# Designing an antibody against Bartonella FliL

How can antibody loops grip a largely helical surface where carboxylates and amides lie among greasy side chains? Covering hydrophobic groups is favorable, but polar groups stripped of water need new partners. This was the problem posed by the flagellar protein FliL from Bartonella. All structures and effects described here came from prediction and may not reflect real binding.

Target: MILKKPVAKTSASLIMSDSRMIILPPILTNIMVSEETWIRMEVALVVKSSENISPDMAADISNDFLSFLHQMTIEQVKGPSGLMNLRADLFDSAKIRSNNKISNILISSVVIEQ

Starting antibody Fv: VH: QVQLVQSGAEVKKPGSSVKVSCKASGGTFGRNLVSWVRQAPGQGLEWMGWINPSVGRTNYAQKFQGRVIITADESSNTAYMELNSLKSEDTAVYYCAKAESGGGGGGYAFGFYYLDIWGQGTMVTVSS VL: DIVLTQTPLSLPVSLGDQASISCRSSQSLLTSGGNSRLHWYLQKPGQSPKLLIYKASDRASGVPDRFSGSGSGTDFTLKISRVEAEDLGVYFCSQFFSFLGATFGAGTKLELK

The predicted pose of the binder on its target:
């Protein structure tokens, strides 16, 4: 089953007056429901324009997101609030990892393949 | 109600390892993270890491990375914490703890980021 | 790591006194859902810690209403309106903000004068 979300707008919506976006590499992993079930997530970090996120920090956040997706079940993702819950946990982890330099995350795609 | 029952006190020599068990009694761990927390005599509480018993995935505090191994056996409803290369400063009471099971966490996947069920503690003494 | 600074570290009281314990976080603990993930535990001598307050202000089951928590973001307070003998022990604030893990304050020992 493919879960569809509004895709973040391309160039126009990615350009903010006081903020910039860091597009993370796609995150692809199994989820625990089945070794044959994969989740692929595309996400960007929104950083305040006065702040900087090092490549090491971005990699740490990517690894945190990967580790989190490994914990999830398909029911958690597909449930009535699944994507909203996912976003909330990922965003909070990015805030804490970055010492509050991440102001938002934008999930442009979540795809589950079986 | 679920209770967390830990293995008995241990006396260890420096350089050795200890493995403490934590069994869920009267239920299972559920979908909650199981944390390990230690307390040296007269000192505060120090979080060591958690395990998700459903999938066996862990997260360790940086201080313990490389020395701690947390595992779980779902068939026996038991989690384990192993601490290697013991030093005298590892003398402490070791606790396992988890959130009580309950509804979803107010818009979060795991929901329960607090510890309201604690094991009785396991004293580990490291001395020559 | 998130650092939690508790003050005071020792709080001598007489029974019946009001008591107030402060916890300050090095980073905001306000979640995207609007709750602050700051919790309070009491540890009596020889016992495991016991949850008193979660999410800054919510009392855990069975906790008397003389305990109250307040604050948001970085500054939090635990108050005891009328200290009883059973309230003596060490109070810890704790954060468990996300799946990345928890930390604890150093503790405040509530003891008789």
């Amino acid at each position: 089953m493919i879960l569809k979300k509004p895709v973040a707008k391309t160039s126009a919506s990615l350009i903010m007056s006081d903020s910039r976006m860091i597009i993370l590499p796609p995150i692809l992993t199994n989820i625990m429901v089945s070794e044959e079930t994969w989740i692929r997530m595309e996400v960007a970090l929104v950083v305040k324009s006065s702040e900087n996120i090092s490549p090491d920090m971005a990699a740490d956040i990517s690894n945190d997101f990967l580790s989190f997706l490994h914990q999830m079940t398909i029911e958690q993702v597909k449930g009535p609030s699944g994507l909203m819950n996912l976003r909330a946990d990922l965003f909070d982890s990015a805030k804490i990892r970055s010492n509050n330099k991440i102001s938002n995350i934008l999930i442009s795609s979540v795809v589950i393949e079986q | 109600q679920v209770q967390l029952v830990q293995s008995g006190a241990e006396v260890k020599k420096p350089g050795s390892s200890v493995k403490v068990s934590c069994k869920a009694s009267g239920g299972t761990f559920g979908r909650n993270l199981v944390s390990w927390v230690r307390q040296a005599p007269g000192q505060g509480l120090e979080w060591m890491g958690w395990i998700n018993p459903s999938v066996g995935r862990t997260n360790y505090a940086q201080k313990f990375q490389g020395r701690v191994i947390i595992t779980a056996d779902e068939s026996s409803n038991t989690a384990y914490m192993e601490l290697n290369s013991l030093k005298s400063e590892d003398t402490a009471v070791y606790y396992c703890a988890k959130a009580e099971s309950g509804g979803g966490g107010g818009g979060y996947a795991f929901g329960f980021y607090y510890l309201d069920i604690w094991g009785q503690g396991t004293m580990v003494t490291v001395s020559s | 790591d998130i650092v939690l600074t508790q003050t005071p570290l020792s709080l001598p009281v007489s029974l019946g006194d009001q008591a107030s314990i402060s916890c300050r976080s090095s980073q905001s603990l306000l979640t995207s859902g609007g709750n602050s993930r700051l919790h309070w535990y009491l540890q009596k001598p020889g016992q495991s810690p016991k949850l008193l307050i979660y999410k800054a202000s919510d009392r855990a089951s069975g906790v008397p209403d003389r305990f109250s928590g307040s604050g948001s973001g970085t500054d939090f307070t635990l108050k005891i309106s009328r200290v009883e003998a059973e309230d003596l022990g060490v109070y810890f604030c704790s954060q468990f903000f996300s799946f990345l893990g928890a930390t604890f304050g150093a503790g405040t020992k509530l003891e008789l004068k």

Numbering runs sequentially along each chain, without an antibody numbering scheme.

## Trial 1: heavy-chain Ala109Leu

The Ala109Leu mutant was predicted to be affinity-enhancing. In CDR-H3, alanine had offered backbone hydrogen bonds to target Gln76 and Asp89. Leucine kept these and nestled against target Phe68, Gln76, Asn85 and Leu86, probably filling a partly hydrophobic hollow. It joined the running best.

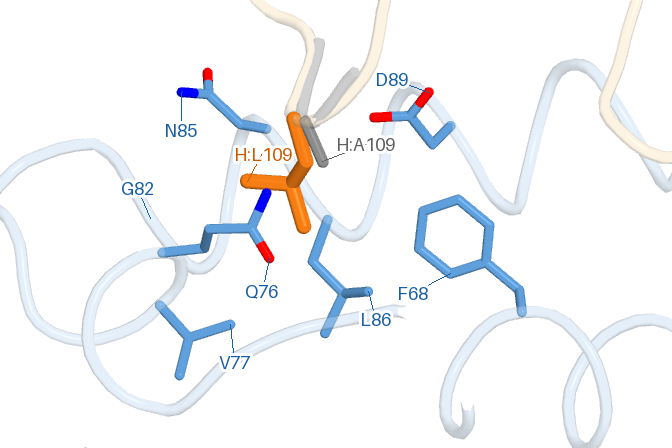
Heavy-chain Ala109Leu near target Phe68, Gln76, Leu86 and Asp89, with the old side chain gray, the new orange and target residues blue. These views use one predicted model apiece and draw its polar contacts as dashes; only those that persist from model to model count as bonds in the text.

## Trial 2: light-chain Leu29Ser/Leu30Asn

Leu29Ser/Leu30Asn was predicted to render the binder far less potent. In CDR-L1, Leu30 had hydrogen-bonded through its backbone to target Lys95, while Leu29 had no lasting target contact. The variant could not be placed reliably; perhaps the leucines had supported the loop's shape.

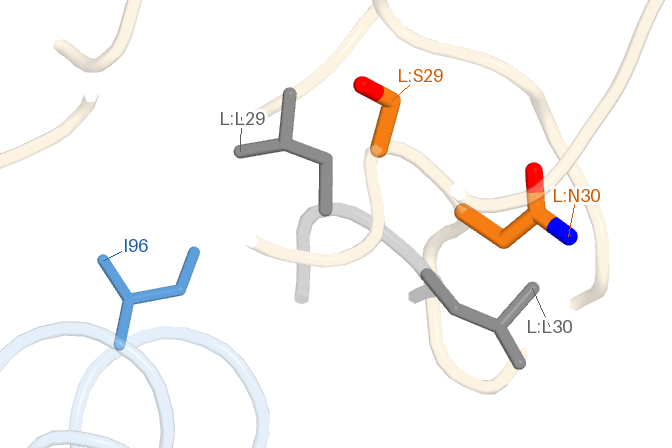
Light-chain Leu29Ser/Leu30Asn near target Ile96.

## Trial 3: heavy-chain Val55Leu

Upon Val55Leu, the modelled complex formed less readily. This CDR-H2 valine had touched target Gln71, and leucine additionally reached target Met32 and Val33. The broader hydrophobic contact did not explain the loss.

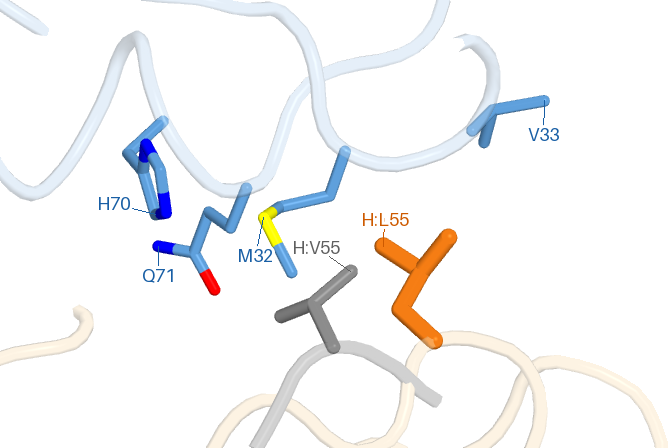
Heavy-chain Val55Leu near target Met32, Val33, His70 and Gln71.

## Trial 4: heavy-chain Leu109Pro

With Leu109Pro, the target was expected to find the antibody a much looser partner. Proline touched only target Gln76, losing leucine's hydrophobic contacts and backbone hydrogen bonds. Neighboring heavy-chain Tyr108 also lost its bond to target Asp92. Proline lacks an amide hydrogen and restricts the backbone, both plausible liabilities here.

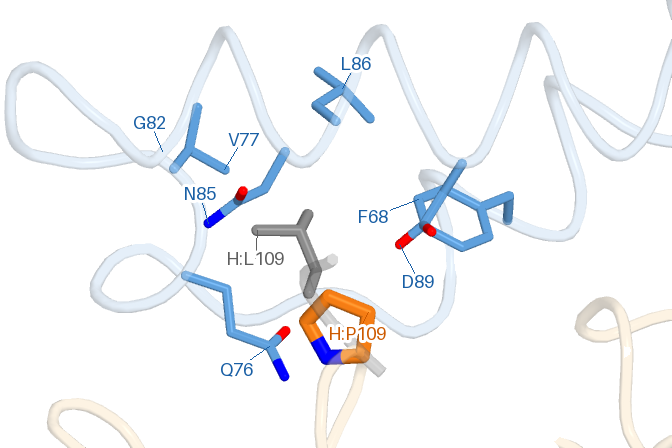
Heavy-chain Leu109Pro near target Phe68, Gln76, Leu86 and Asp89.

## Trial 5: heavy-chain Leu109Pro with light-chain Ser98Ala/Leu100Ile

Introduced into the running best, these changes produced a predicted loss in binding. Proline merely grazed target Gln76. In CDR-L3, Ala98 gave up serine's contact with target Ser93, and Ile100 brushed target Ile96 and Arg97, where leucine had rested against Asp64 and Arg97. The antibody shifted, and new backbone bonds from heavy-chain Gly105 and Gly106 to target Asp89 may have partly compensated.

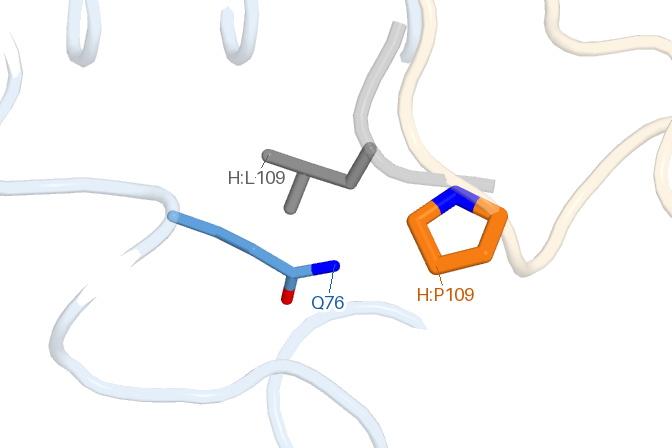
Heavy-chain Leu109Pro near target Gln76, with the old binder superimposed on the new pose.

## Trial 6: light-chain Thr31Asp/Gly33Arg

Of the running best and the Thr31Asp/Gly33Arg variant, the better predicted binder was the variant. In CDR-L1, Arg33 formed a salt bridge with target Asp89 where glycine had made no stable contact. Asp31, replacing a threonine that grazed target Asp92 and Lys95, put negative charge beside Asp92. The bridge may have outweighed that repulsion, but neither change was tested alone. Both were carried forward.

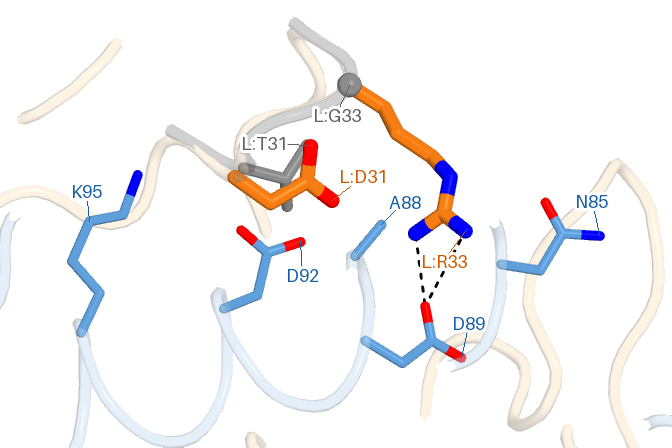
Light-chain Thr31Asp/Gly33Arg near target Asp89, Asp92 and Lys95.

## Trial 7: heavy-chain Arg31Tyr/Val55Leu/Gly111Leu

This mutant was computed to be affinity-reducing. In CDR-H1, Tyr31 traded arginine's hydrogen bond with target Gln76 for one with Asn30. Leu55 exchanged target Met32 for Leu66, and Leu111 in CDR-H3 newly reached target Phe68 and Asp89. The pose moved, breaking the hydrogen bond from heavy-chain Asn52 to target Gln71, a possible cost.

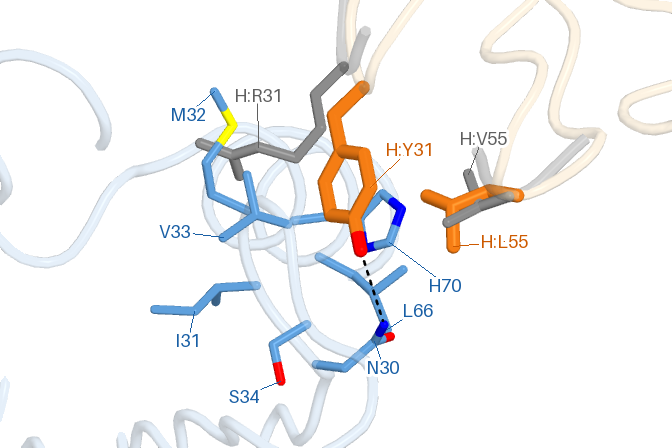
Heavy-chain Arg31Tyr/Val55Leu near target Asn30, Met32, Leu66 and His70, with the old binder superimposed on the new pose.

## Trial 8: heavy-chain Ser54Thr/Gly111Leu

Ser54Thr/Gly111Leu was expected to make the binder less potent. Serine in CDR-H2 had skimmed target Val33, whereas neither new side chain held a target contact. The added bulk seemingly bought nothing, and heavy-chain Asn52 again lost its bond to target Gln71.

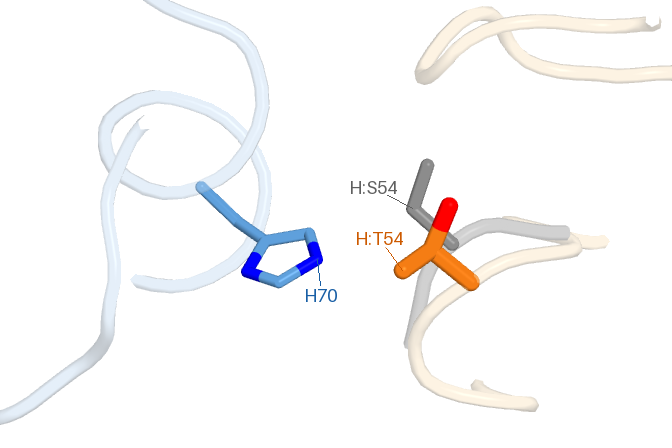
Heavy-chain Ser54Thr near target His70, with the old binder superimposed on the new pose.

## Trial 9: heavy-chain Ser54Thr/Val55Leu/Gly111Leu

With these changes, the complex was predicted to form less readily. Thr54 now hydrogen-bonded to target His70, Leu55 exchanged target Met32 for Ser67, and Leu111 found no partner. The new bond apparently did not make up for separating heavy-chain Asn52 from target Gln71.

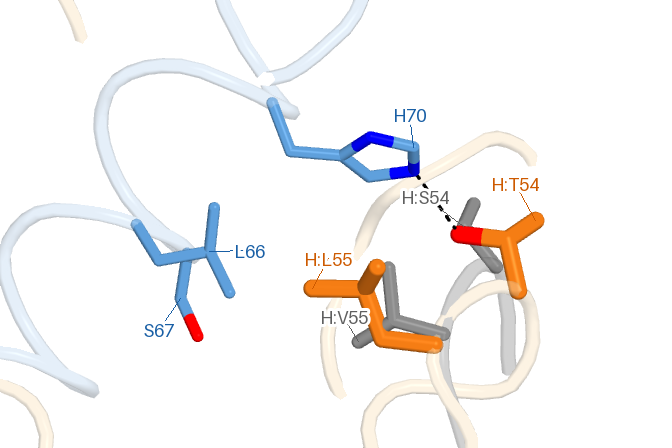
Heavy-chain Ser54Thr/Val55Leu near target Leu66, Ser67 and His70, with the old binder superimposed on the new pose.

## Trial 10: heavy-chain Val55Leu

Engineered alone into the running best, Val55Leu gave the target a looser predicted partner. Leucine kept valine's contact with target His70 but lost Met32. Heavy-chain Arg57 gained a salt bridge to target Asp64, while heavy-chain Asn52 left target Gln71. The compact, beta-branched valine may simply seat this loop better.

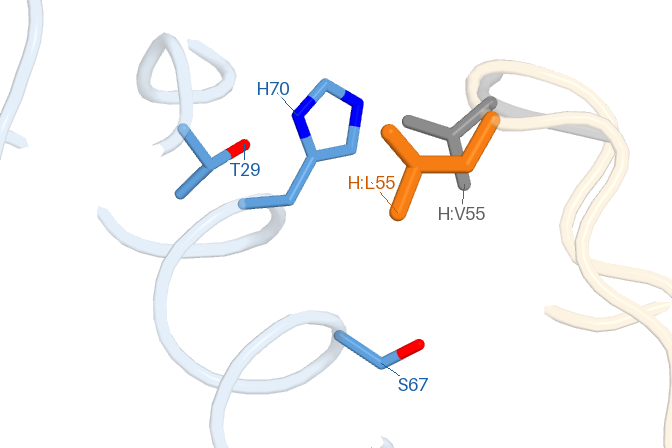
Heavy-chain Val55Leu near target Ser67 and His70, with the old binder superimposed on the new pose.

## Trial 11: heavy-chain Arg31Tyr with light-chain Ser98Met

Together, these changes produced essentially no net change in predicted binding. Tyr31 leaned on target Met32, surrendering arginine's contact with Thr73 and bond to Gln76. Met98 reached target Phe68, where serine had been idle. Hydrophobic gains may have balanced the polar loss, and the running best stayed.

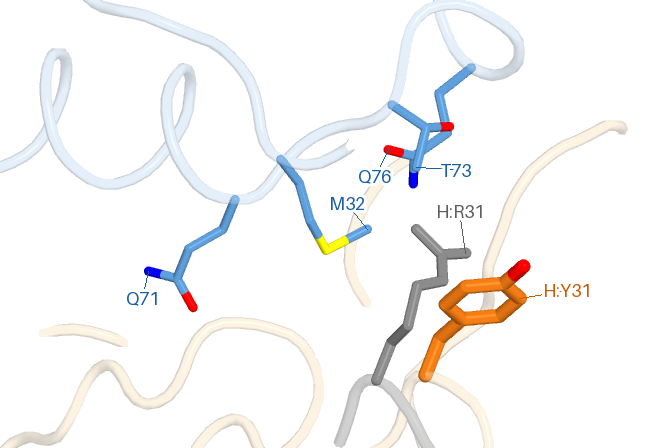
Heavy-chain Arg31Tyr near target Met32, Thr73 and Gln76.

## Trial 12: heavy-chain Leu109Lys with light-chain Gln27Asp/Asp31Arg

Between this variant and the running best, the better predicted binder was the running best, by far. Leu109 had lain against target Leu86, Gln27 against target Ile96 and Asn99, and Asp31 beside target Asp92. No trustworthy pose emerged. Placing charges near hydrophobic residues may have been costly, though no single change could be blamed.

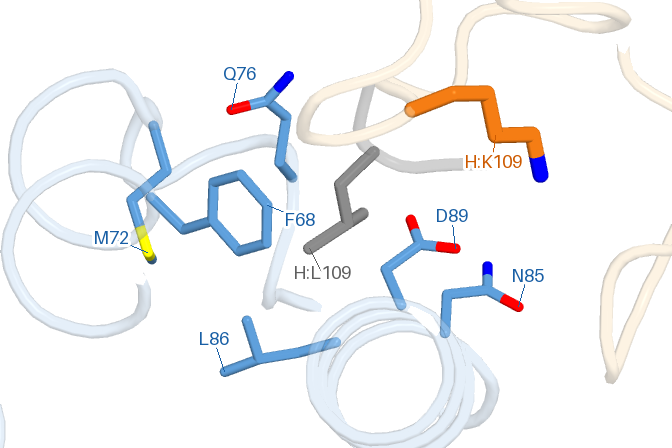
Heavy-chain Leu109Lys near target Phe68, Leu86 and Asp89.

## Trial 13: light-chain Ser32Lys

The Ser32Lys mutant was predicted to be strongly affinity-reducing. This CDR-L1 serine had sat against target Phe91, hydrogen-bonding to Asp92 through backbone and side chain. Lysine touched only target Ala88, and the antibody shifted. Although its charge complemented the nearby acids, it was probably too long for serine's close fit.

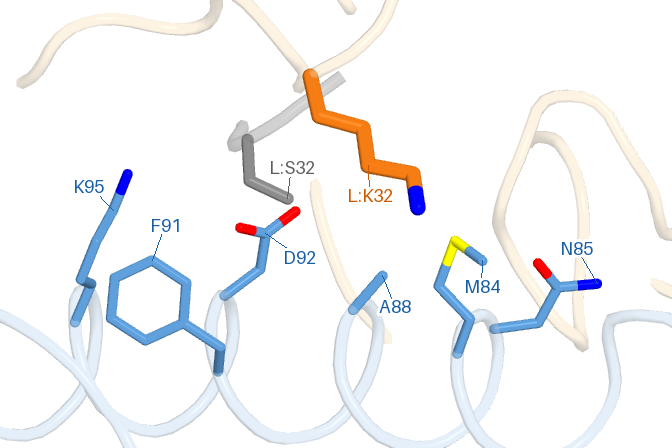
Light-chain Ser32Lys near target Ala88, Phe91 and Asp92.

## Trial 14: heavy-chain Gly111Leu/Tyr113Pro with light-chain Ser98Met

These changes were predicted to make the binder more potent. None of the replaced residues had held a steady target contact. In a shifted pose, Leu111 lay against target Phe68, Asp89 and Ser93, Met98 brushed target Phe68 and Gln71, and Pro113 made no lasting contact. Heavy-chain Phe112 newly covered target Asp92 and Ile96, while heavy-chain Leu109 left target Gln76.

Leu111 had not helped in earlier combinations, so proline may have reshaped CDR-H3 to present its hydrophobic side chains, although no variant isolated this. All three changes were carried forward.

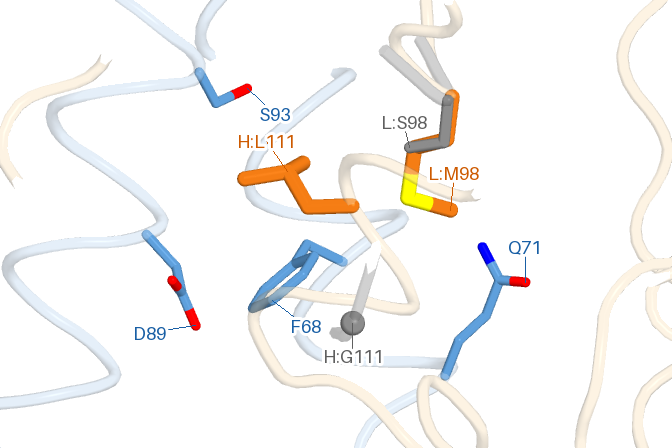
Heavy-chain Gly111Leu and light-chain Ser98Met near target Phe68, Gln71, Asp89 and Ser93, with the old binder superimposed on the new pose.

## Trial 15: heavy-chain Gly105Leu/Leu111Phe with light-chain Phe97Asn

Upon these changes, the modelled complex formed less readily. Leu105 lost glycine's backbone bond to the backbone of target Thr73. Phe111 retained only target Phe68, and Asn97 in CDR-L3 scarcely reached target Ile96, where phenylalanine had covered Ser93 and Ile96. Any of these losses could have contributed.

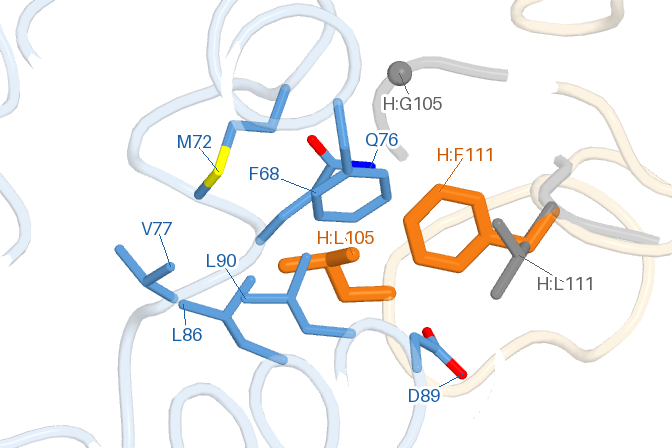
Heavy-chain Gly105Leu/Leu111Phe near target Phe68, Met72 and Asp89.

## Trial 16: light-chain Arg37Tyr

With Arg37Tyr, the target was expected to find the antibody an essentially unchanged partner. Both side chains at this CDR-L1 position rested against target Ile96, suggesting that nonpolar surface mattered more than charge. Arginine was retained.

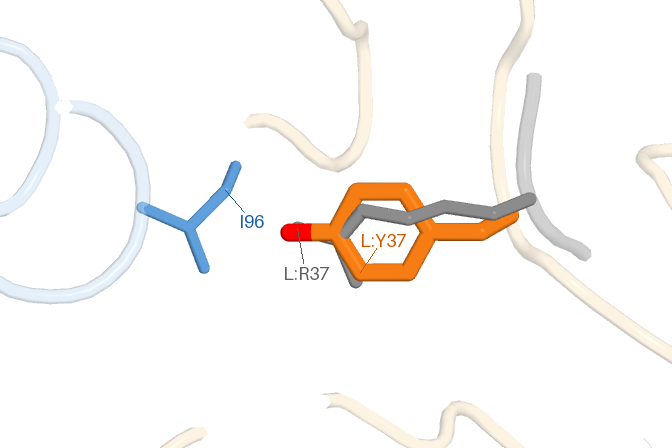
Light-chain Arg37Tyr near target Ile96.

## Trial 17: heavy-chain Arg57Trp/Gly106Asp/Tyr108Phe

Introduced into the running best, these changes produced a computed loss in binding. In CDR-H2, Trp57 kept arginine's neighbors but hydrogen-bonded to target Ser67 instead of His70. In CDR-H3, Phe108 settled among target Phe68, Met72, Val77 and Leu86, where tyrosine had only grazed Asp89. Asp106 lost glycine's light contacts around target Phe68 and Gln71. An unpartnered carboxylate may have outweighed the new packing, but the effects were not separated.

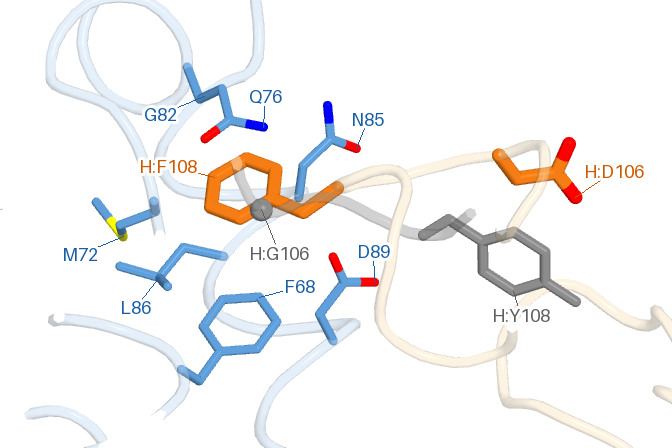
Heavy-chain Gly106Asp/Tyr108Phe near target Phe68, Met72, Leu86 and Asp89.

## What this target wants from a binder

The overall best came from trial 14 and was predicted to bind far better than the start, with a confidently modelled interface. It carried heavy-chain Ala109Leu/Gly111Leu/Tyr113Pro and light-chain Thr31Asp/Gly33Arg/Ser98Met.

Final design: VH: QVQLVQSGAEVKKPGSSVKVSCKASGGTFGRNLVSWVRQAPGQGLEWMGWINPSVGRTNYAQKFQGRVIITADESSNTAYMELNSLKSEDTAVYYCAKAESGGGGGGYLFLFPYLDIWGQGTMVTVSS VL: DIVLTQTPLSLPVSLGDQASISCRSSQSLLDSRGNSRLHWYLQKPGQSPKLLIYKASDRASGVPDRFSGSGSGTDFTLKISRVEAEDLGVYFCSQFFMFLGATFGAGTKLELK

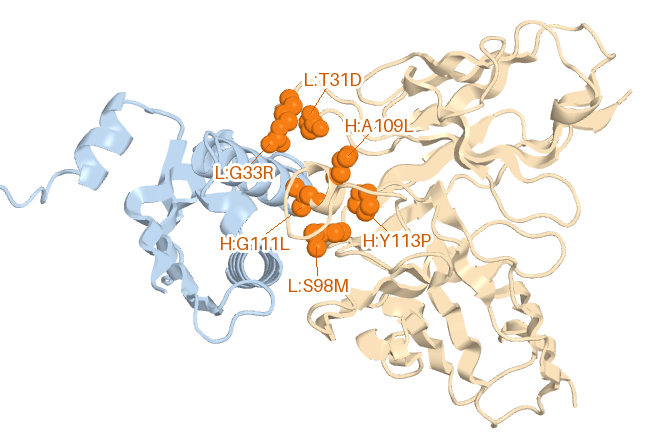
The final complex, with the target pale blue, the binder pale orange and side chains differing from the start as orange spheres.

The predictions favored hydrophobic side chains over target Phe68, Ser93 and Ile96, supplied by heavy-chain Leu111 and Phe112 and light-chain Phe97 and Phe99. Heavy-chain position 109 favored leucine, although its contacts faded in the final pose.

At the acidic patch, they favored small, hydrogen-bonding light-chain Ser32 against target Asp92, alongside light-chain Arg33, which finally bridged both Asp89 and Asp92. Elsewhere, the favored design held target Gln71, His70 and Thr73 through hydrogen bonds from heavy-chain Asn52, Arg57 and the Gly105 backbone, respectively.

The predictions argued against proline at heavy-chain 109, leucine at heavy-chain 55 and lysine at light-chain 32. Combinations that made light-chain Leu29 and Leu30 polar, or put charge beside hydrophobic target surface, also fared poorly. Extra contact alone was no guarantee of better predicted binding, especially when established hydrogen bonds were lost.